The target is an HPt domain-containing protein from a Rhodospirillaceae bacterium.

Target sequence: MADDEPTFAEKLSALKRAYDEQLGGRIEALENAHQEIGGSGSNNNGEPALKVLLDLAHKLAGSAGTFGYKDLSTSALNLENRCQQLINDGHAPDADGMQELSELIAVCSRYATR

Starting minibinder sequence: SSPREEYEKGASILIDARLENRPLSREDAEEVRRGMDAYKSMPEENDELVELARGLLRELRDEYARAAQ

Co-folded model of the target and the binder:
């Protein structure tokens, strides 16, 4: 048992593979948070869901950079920045704002599949 | 043992904790700290595996530091 422990290189490969397997779920989480902005909490301008989306985008940008997904990292940063701008505005996104978020998420999704 | 080996021991603990989705024990955190100290003394290399591990350890260390408090 102890003599069969994976090498350091094998552990890194396993971690990279686990990260790759998680990317679909991370994109789904972005999409779910986006959907929640307009669904519930109308009295709060969608801010809780915007903060969830911001946090998810922030984490994705950092981890993608670590694992060498540079285009995904940049795209997630763009999404994060837009979320922060909308939070700073202090009102719910209008239809154009919601569409813009949807398109930024779609860009992340395209880079996550390659 | 070599700085590379000390580094890999600490990194392996972080990787295992990340793969098992569990926090670090105090004893494991000390071993990770020793690996990080050894990492600071490593000469710069063109080994892509070492470069990836550097980024991963930095990110995992920050995540576990926030969770451990």

Every structure and binding outcome here comes from computer prediction, and none has been measured in an experiment.

Round one makes three swaps in the binder: Y7L and L19I in helix 1, and L52K in helix 3. The model cannot place the starting design reliably, so the old residues have no known partners. The swaps are predicted to weaken binding, and the start remains the template, the design on which the next round builds. The variant cannot be placed either, so contacts offer no explanation.

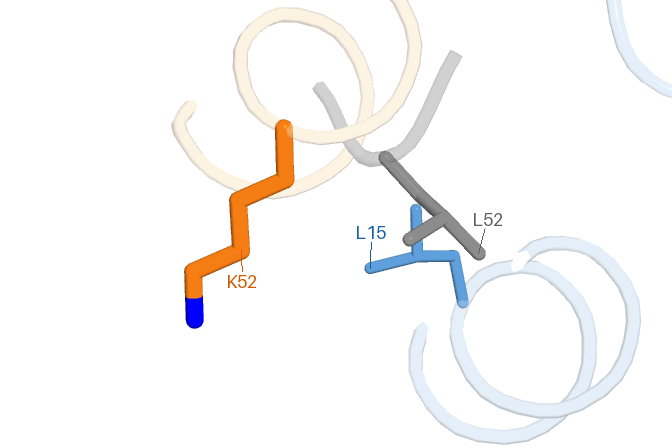
L52K near the target's L15, with the old side chain in gray, the new one in orange and target residues in blue. Here and below, any dashes link polar atoms that lie close in one sampled model; the text follows the consensus of the predictions, so the two can differ.

Round two tries E51R, L52M and A53G, three neighbors in helix 3 with no established contacts. The modelled interaction gets stronger, and this variant becomes the template. A defined complex emerges, with binder M52 against the target's L12, T66 and F67, binder R51 against the target's G65 and T66, and binder G53 making no lasting contact. Flexible, nonpolar methionine plausibly suits the greasy leucine and phenylalanine, though the three swaps share the credit.

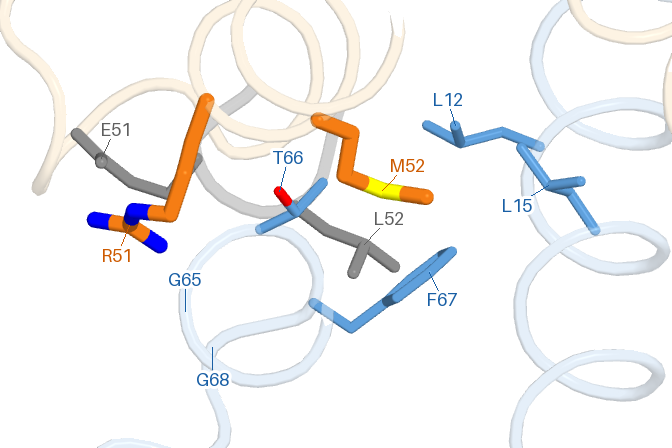
L52M and E51R beside the target's L12, L15 and G65 to G68.

Round three combines the loop swaps S2T and S25T, both free of the target, with L49N in helix 3, where the leucine touches the target's L12. Predicted affinity hardly moves, and the template stays. The asparagine keeps that contact and also reaches the target's F8, suggesting that this position can accept a polar side chain.

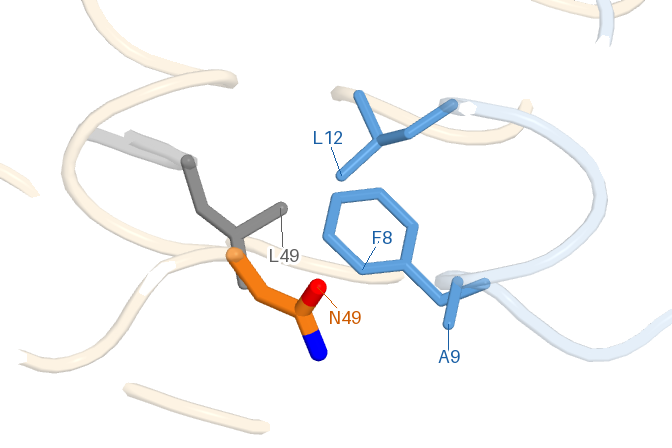
L49N with the target's F8, A9 and L12.

In round four the swaps are I15M, E48K and L56V. Binder I15 rests against the target's K11, L12 and L15, binder L56 meets the target's L15, and binder E48 has no regular partner. Predicted affinity falls sharply, so the template is kept. The variant has no dependable placement, perhaps because two side chains on the same hydrophobic patch change shape at once.

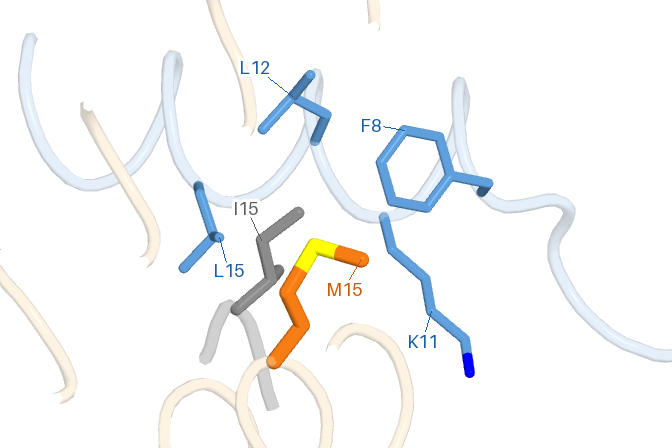
I15M among the target's F8, K11, L12 and L15.

Round five brings A11S, D16A and E59F. Binder A11 touches the target's F8, and binder E59 grazes the target's S63. Binder D16 forms a salt bridge with the target's K11, while also lying near the like-charged target residue E5. This variant is predicted to bind more weakly and is set aside. Its position on the target becomes uncertain. Alanine cannot keep the salt bridge, which is one possible cause, and serine brings a hydroxyl to a nonpolar contact.

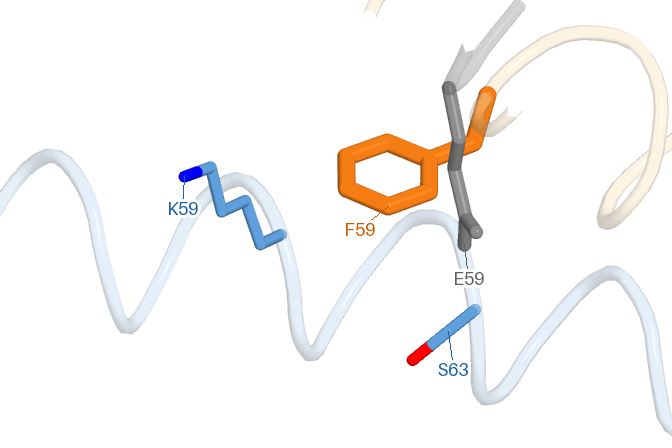
E59F with the target's K59 and S63.

Round six pairs M52Y with L56V. In the template, the methionine contacts the target's L12, T66 and F67, and the leucine contacts the target's L15. The pair is predicted to weaken binding, leaving the template unchanged. No clear binding arrangement survives. A rigid tyrosine ring may not fit where methionine can bend, and the shorter valine, which also favors helices less, may fall short of its partner.

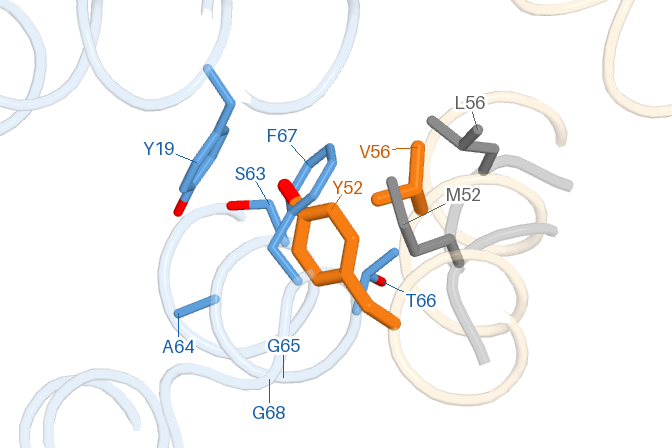
M52Y and L56V near the target's Y19 and S63 to G68.

Round seven tests S12R, L49Y and M52F. Binder S12 lies against the target's K11, binder L49 against the target's L12, and binder M52 against the target's L12, T66 and F67. The modelled interaction gets weaker, and the swaps are dropped. With no trustworthy complex to inspect, the reasons are guesses: arginine puts a positive charge near a lysine, and two new rings may crowd the surface around the target's L12.

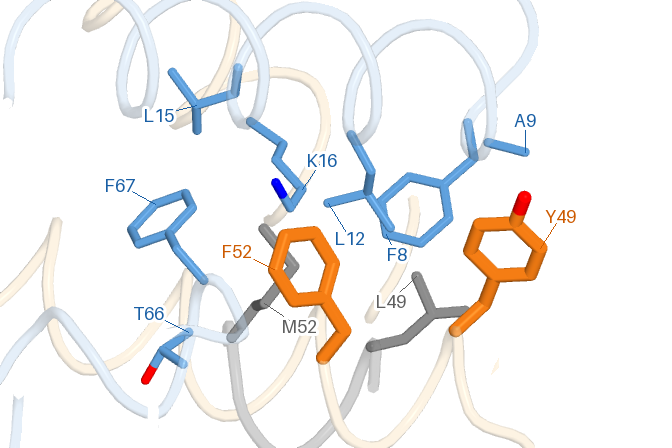
M52F and L49Y with the target's F8, A9, L12, L15, K16, T66 and F67.

Round eight introduces Y7F, L49N and A68L. Binder Y7 touches the target's F8, binder L49 touches the target's L12, and binder A68, near the end of helix 3, is free of the target. Predicted affinity rises, and all three swaps enter the template. Binder F7 keeps the contact with the target's F8, binder N49 meets the target's A9 and L12, and binder L68 stays uninvolved. The unchanged binder L56 now also reaches the target's L12 and T66. Since L49N was part of a neutral set in round three, the gain may depend on its companions, perhaps on removing a hydroxyl near the target's aromatic ring.

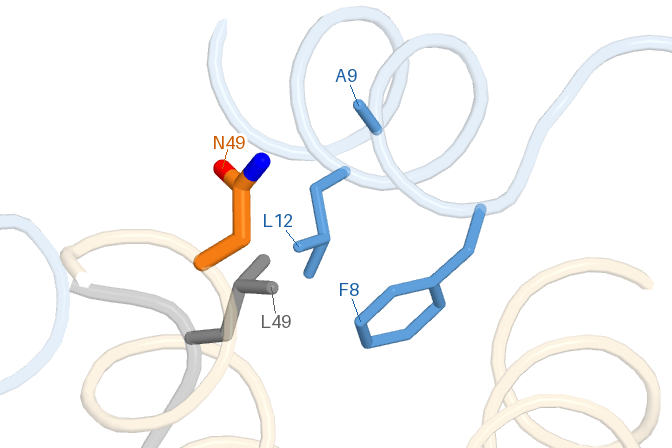
L49N alongside the target's F8, A9 and L12.

Round nine makes A11V and G53M. Binder A11 sits against the target's F8, while binder G53 only brushes the target's F8 and L12. The design is predicted to bind much more weakly, and the template holds. The model no longer settles on a placement. Both swaps enlarge very small residues, which may stop the helices from approaching the target closely.

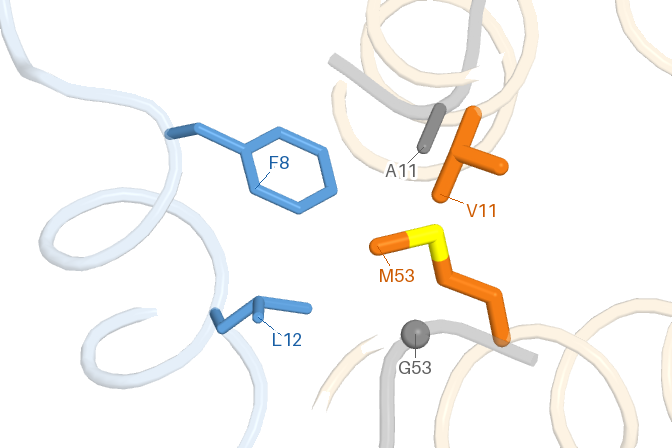
A11V and G53M by the target's F8 and L12.

Round ten's swaps are F7A, N49T and L56M. Binder F7 contacts the target's F8, binder N49 the target's A9 and L12, and binder L56 the target's L12, L15, T66 and F67. Together they are predicted to weaken binding, so none is kept. The alanine loses touch with the target, the threonine meets only the target's F8, and the methionine retains the leucine's partners except the target's T66. Thinner packing at several sites probably accounts for the decline.

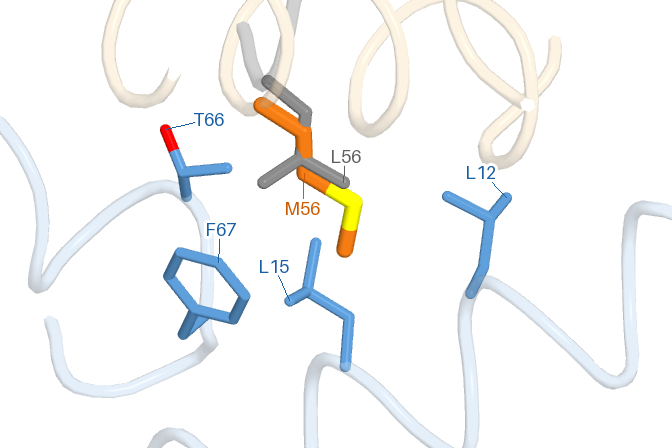
L56M with the target's L12, L15, T66 and F67.

Round eleven tries A11L, L19R and M52R. Binder A11 adjoins the target's F8, binder L19 covers the target's A14 and L15, and binder M52 rests on the target's L12 and F67. Predicted affinity falls steeply, and the template is retained. The complex loses its definition. Two arginines replacing nonpolar contacts could be costly, since charged groups resist leaving water, and leucine may be too large for position 11.

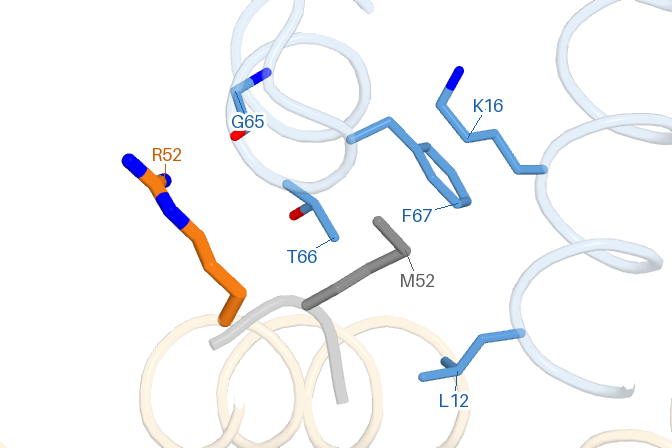
M52R near the target's L12, K16, G65, T66 and F67.

Round twelve applies E8W, D16M and R58Q. Binder E8 lies along the target's F8, binder D16 makes its salt bridge to the target's K11, and binder R58 has no persistent partner. The modelled interaction gets far weaker, and the variant is discarded. It has no reliable position on the target. As in round five, the salt bridge is removed, and the bulky tryptophan may also crowd the target's F8.

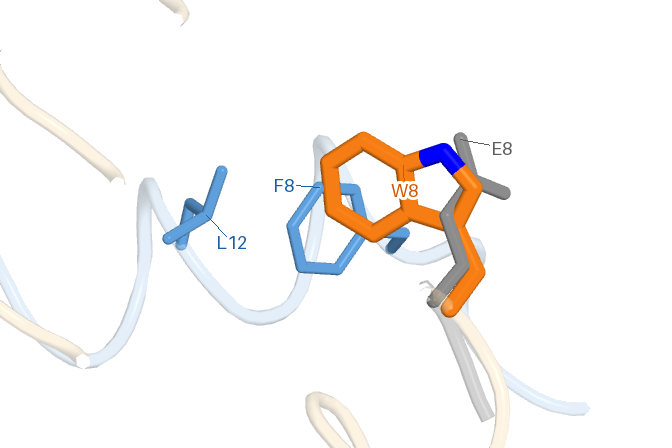
E8W beside the target's F8 and L12.

Round thirteen makes L14V in helix 1 and M36E in helix 2, where neither old residue holds a contact with the target. This design is predicted to bind much more tightly and becomes the template. The new residues make no lasting contact either, yet the interface shifts. The backbone of binder G55 hydrogen-bonds to the target's T66, binder E59 meets the target's G62, and binder D62 hydrogen-bonds to the target's H58. Meanwhile, binder S12 leaves the target's K11, and binder L56 leaves the target's L12 and F67. The effect appears indirect, possibly a change in how the binder's helices sit together, and cannot be assigned to either swap alone.

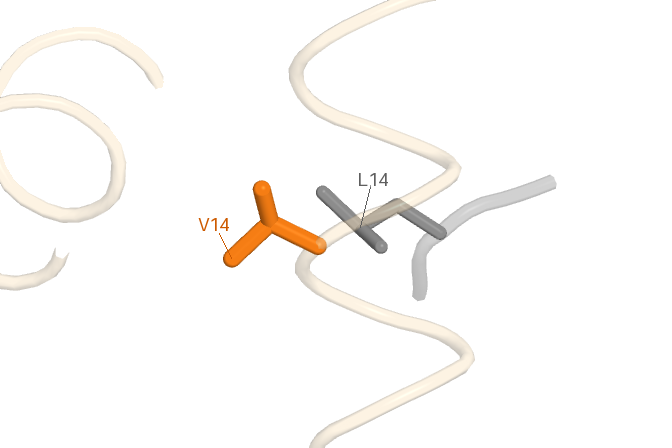
L14V, with no target residue near enough to be drawn.

Round fourteen pairs R58Y with E59I in helix 3. Binder R58 is free of the target, whereas binder E59 lies against the target's G62 and S63 and hydrogen-bonds to its T66. Predicted affinity falls, so the template stands. The tyrosine finds no partner. The isoleucine still touches the target's G62 and S63 but cannot make the side-chain hydrogen bond, and the backbone bond from binder G55 disappears too. Losing both bonds to the target's T66 is the likely cost.

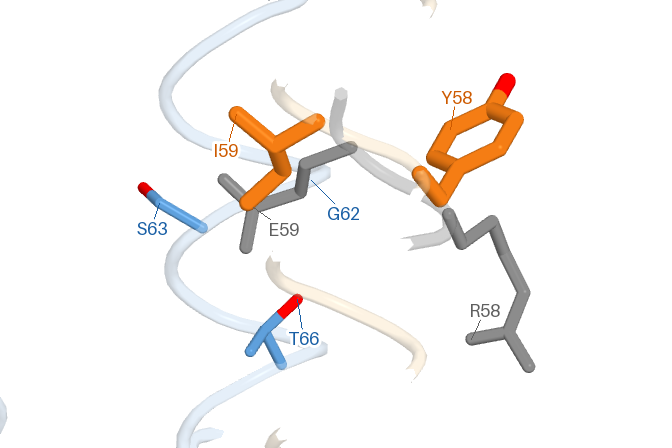
E59I and R58Y with the target's G62, S63 and T66.

Round fifteen tests R51L, D62S and R66H. Binder R51 skims the target's G65 to G68, and binder D62 hydrogen-bonds to the target's H58. Binder R66 lies against that same histidine and forms a salt bridge with the target's D55. The swaps are predicted to weaken binding greatly and are not carried forward. The leucine and the new histidine hold no target contacts, and the serine only grazes the target's H58. Shorter, largely uncharged side chains apparently cannot sustain this polar end of the interface.

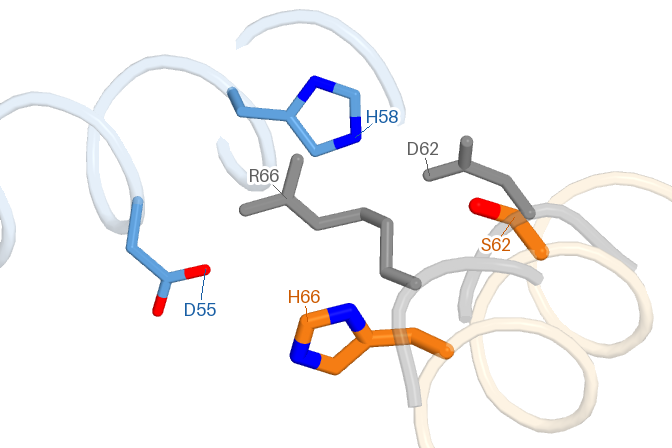
R66H and D62S with the target's D55 and H58.

Round sixteen makes V32I and K40A in helix 2 and Y64I in helix 3, all at positions without regular target contacts. The modelled interaction is about as strong as before, and the template stays. The new residues also remain clear of the target, which probably explains the lack of effect.

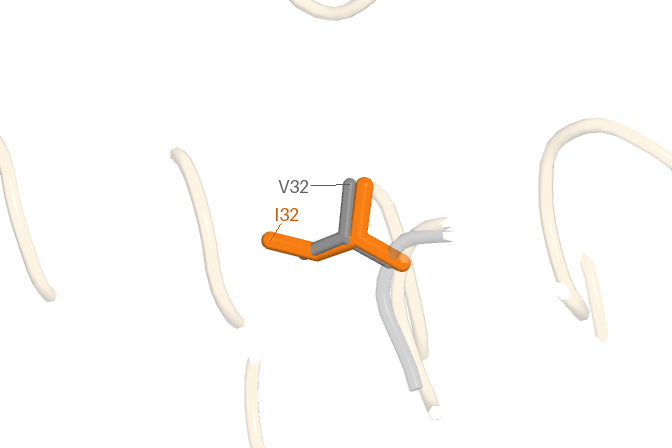
V32I, with no target residue within drawing range.

Round seventeen combines E8A, I15V and E59W. Binder E8 touches the target's F8, and binder I15 nestles among the target's F8, K11, L12 and L15. Binder E59 meets the target's G62 and S63 and hydrogen-bonds to its T66. The variant is predicted to bind far more weakly and is set aside. The model cannot place it with any certainty. Trimming two side chains may loosen the packing around the target's F8, while tryptophan is a poor substitute for a hydrogen-bonding carboxylate.

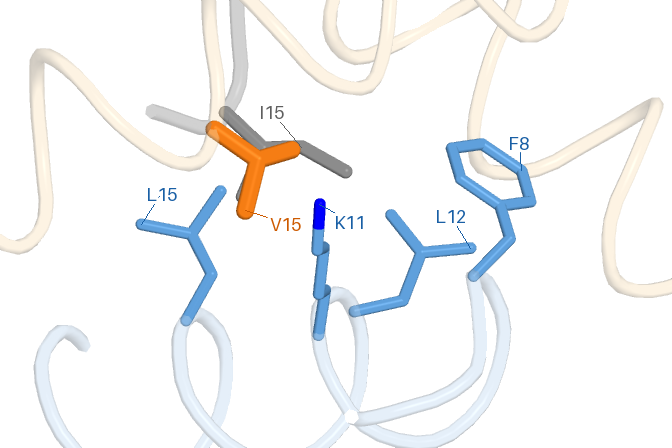
I15V among the target's F8, K11, L12 and L15.

Round eighteen tries L24Y in a loop together with Y64I, and neither old residue engages the target. Predicted affinity is essentially unchanged, so the template is kept. Neither replacement gains a contact, and as in round sixteen, position 64 seems tolerant.

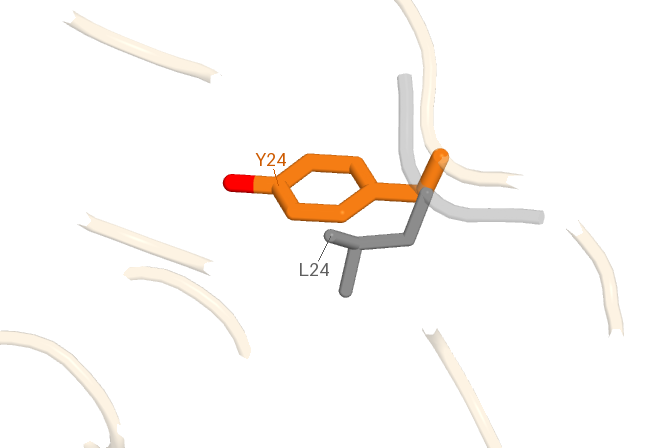
L24Y, with no target residue close enough to appear.

The best design overall is the template from round thirteen, carrying Y7F, L14V, M36E, L49N, E51R, L52M, A53G and A68L. It is predicted to bind far more tightly than the start, with a confidently modelled interface.

Final minibinder sequence: SSPREEFEKGASIVIDARLENRPLSREDAEEVRRGEDAYKSMPEENDENVRMGRGLLRELRDEYARALQ

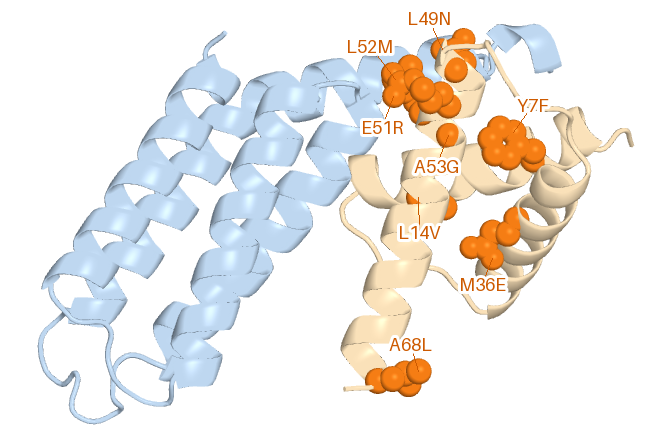
The whole final complex, with the target in pale blue, the binder in pale orange and side chains that differ from the start as orange spheres.

For this target, the predictions favor a close-fitting hydrophobic core flanked by polar contacts, supplied by binder helices 1 and 3. Because swaps always came in groups, the preferences at single positions are inferences.

In the core, they favor an aromatic F7, a small A11 and the side chain of E8 on the binder, all against the target's F8. Medium-sized nonpolar residues, binder I15, L19, M52 and L56, cover the target's L12, L15 and F67 between them. Binder N49 suits the spot by the target's F8, A9 and L12, though leucine is also tolerated.

Around the core, the predictions favor salt bridges from binder D16 to the target's K11 and from binder R66 to the target's D55. Hydrogen bonds join binder E59 and the G55 backbone to the target's T66, and binder D62 to the target's H58.

They disfavor enlarging binder positions 11 and 53, placing rings or positive charges at 52, reshaping I15 or L56, and removing the charges at 16, 59, 62 and 66. Binder positions away from the interface are often neutral, but they are worth exploring, since the pairing of V14 and E36 brings a large predicted gain without direct contact.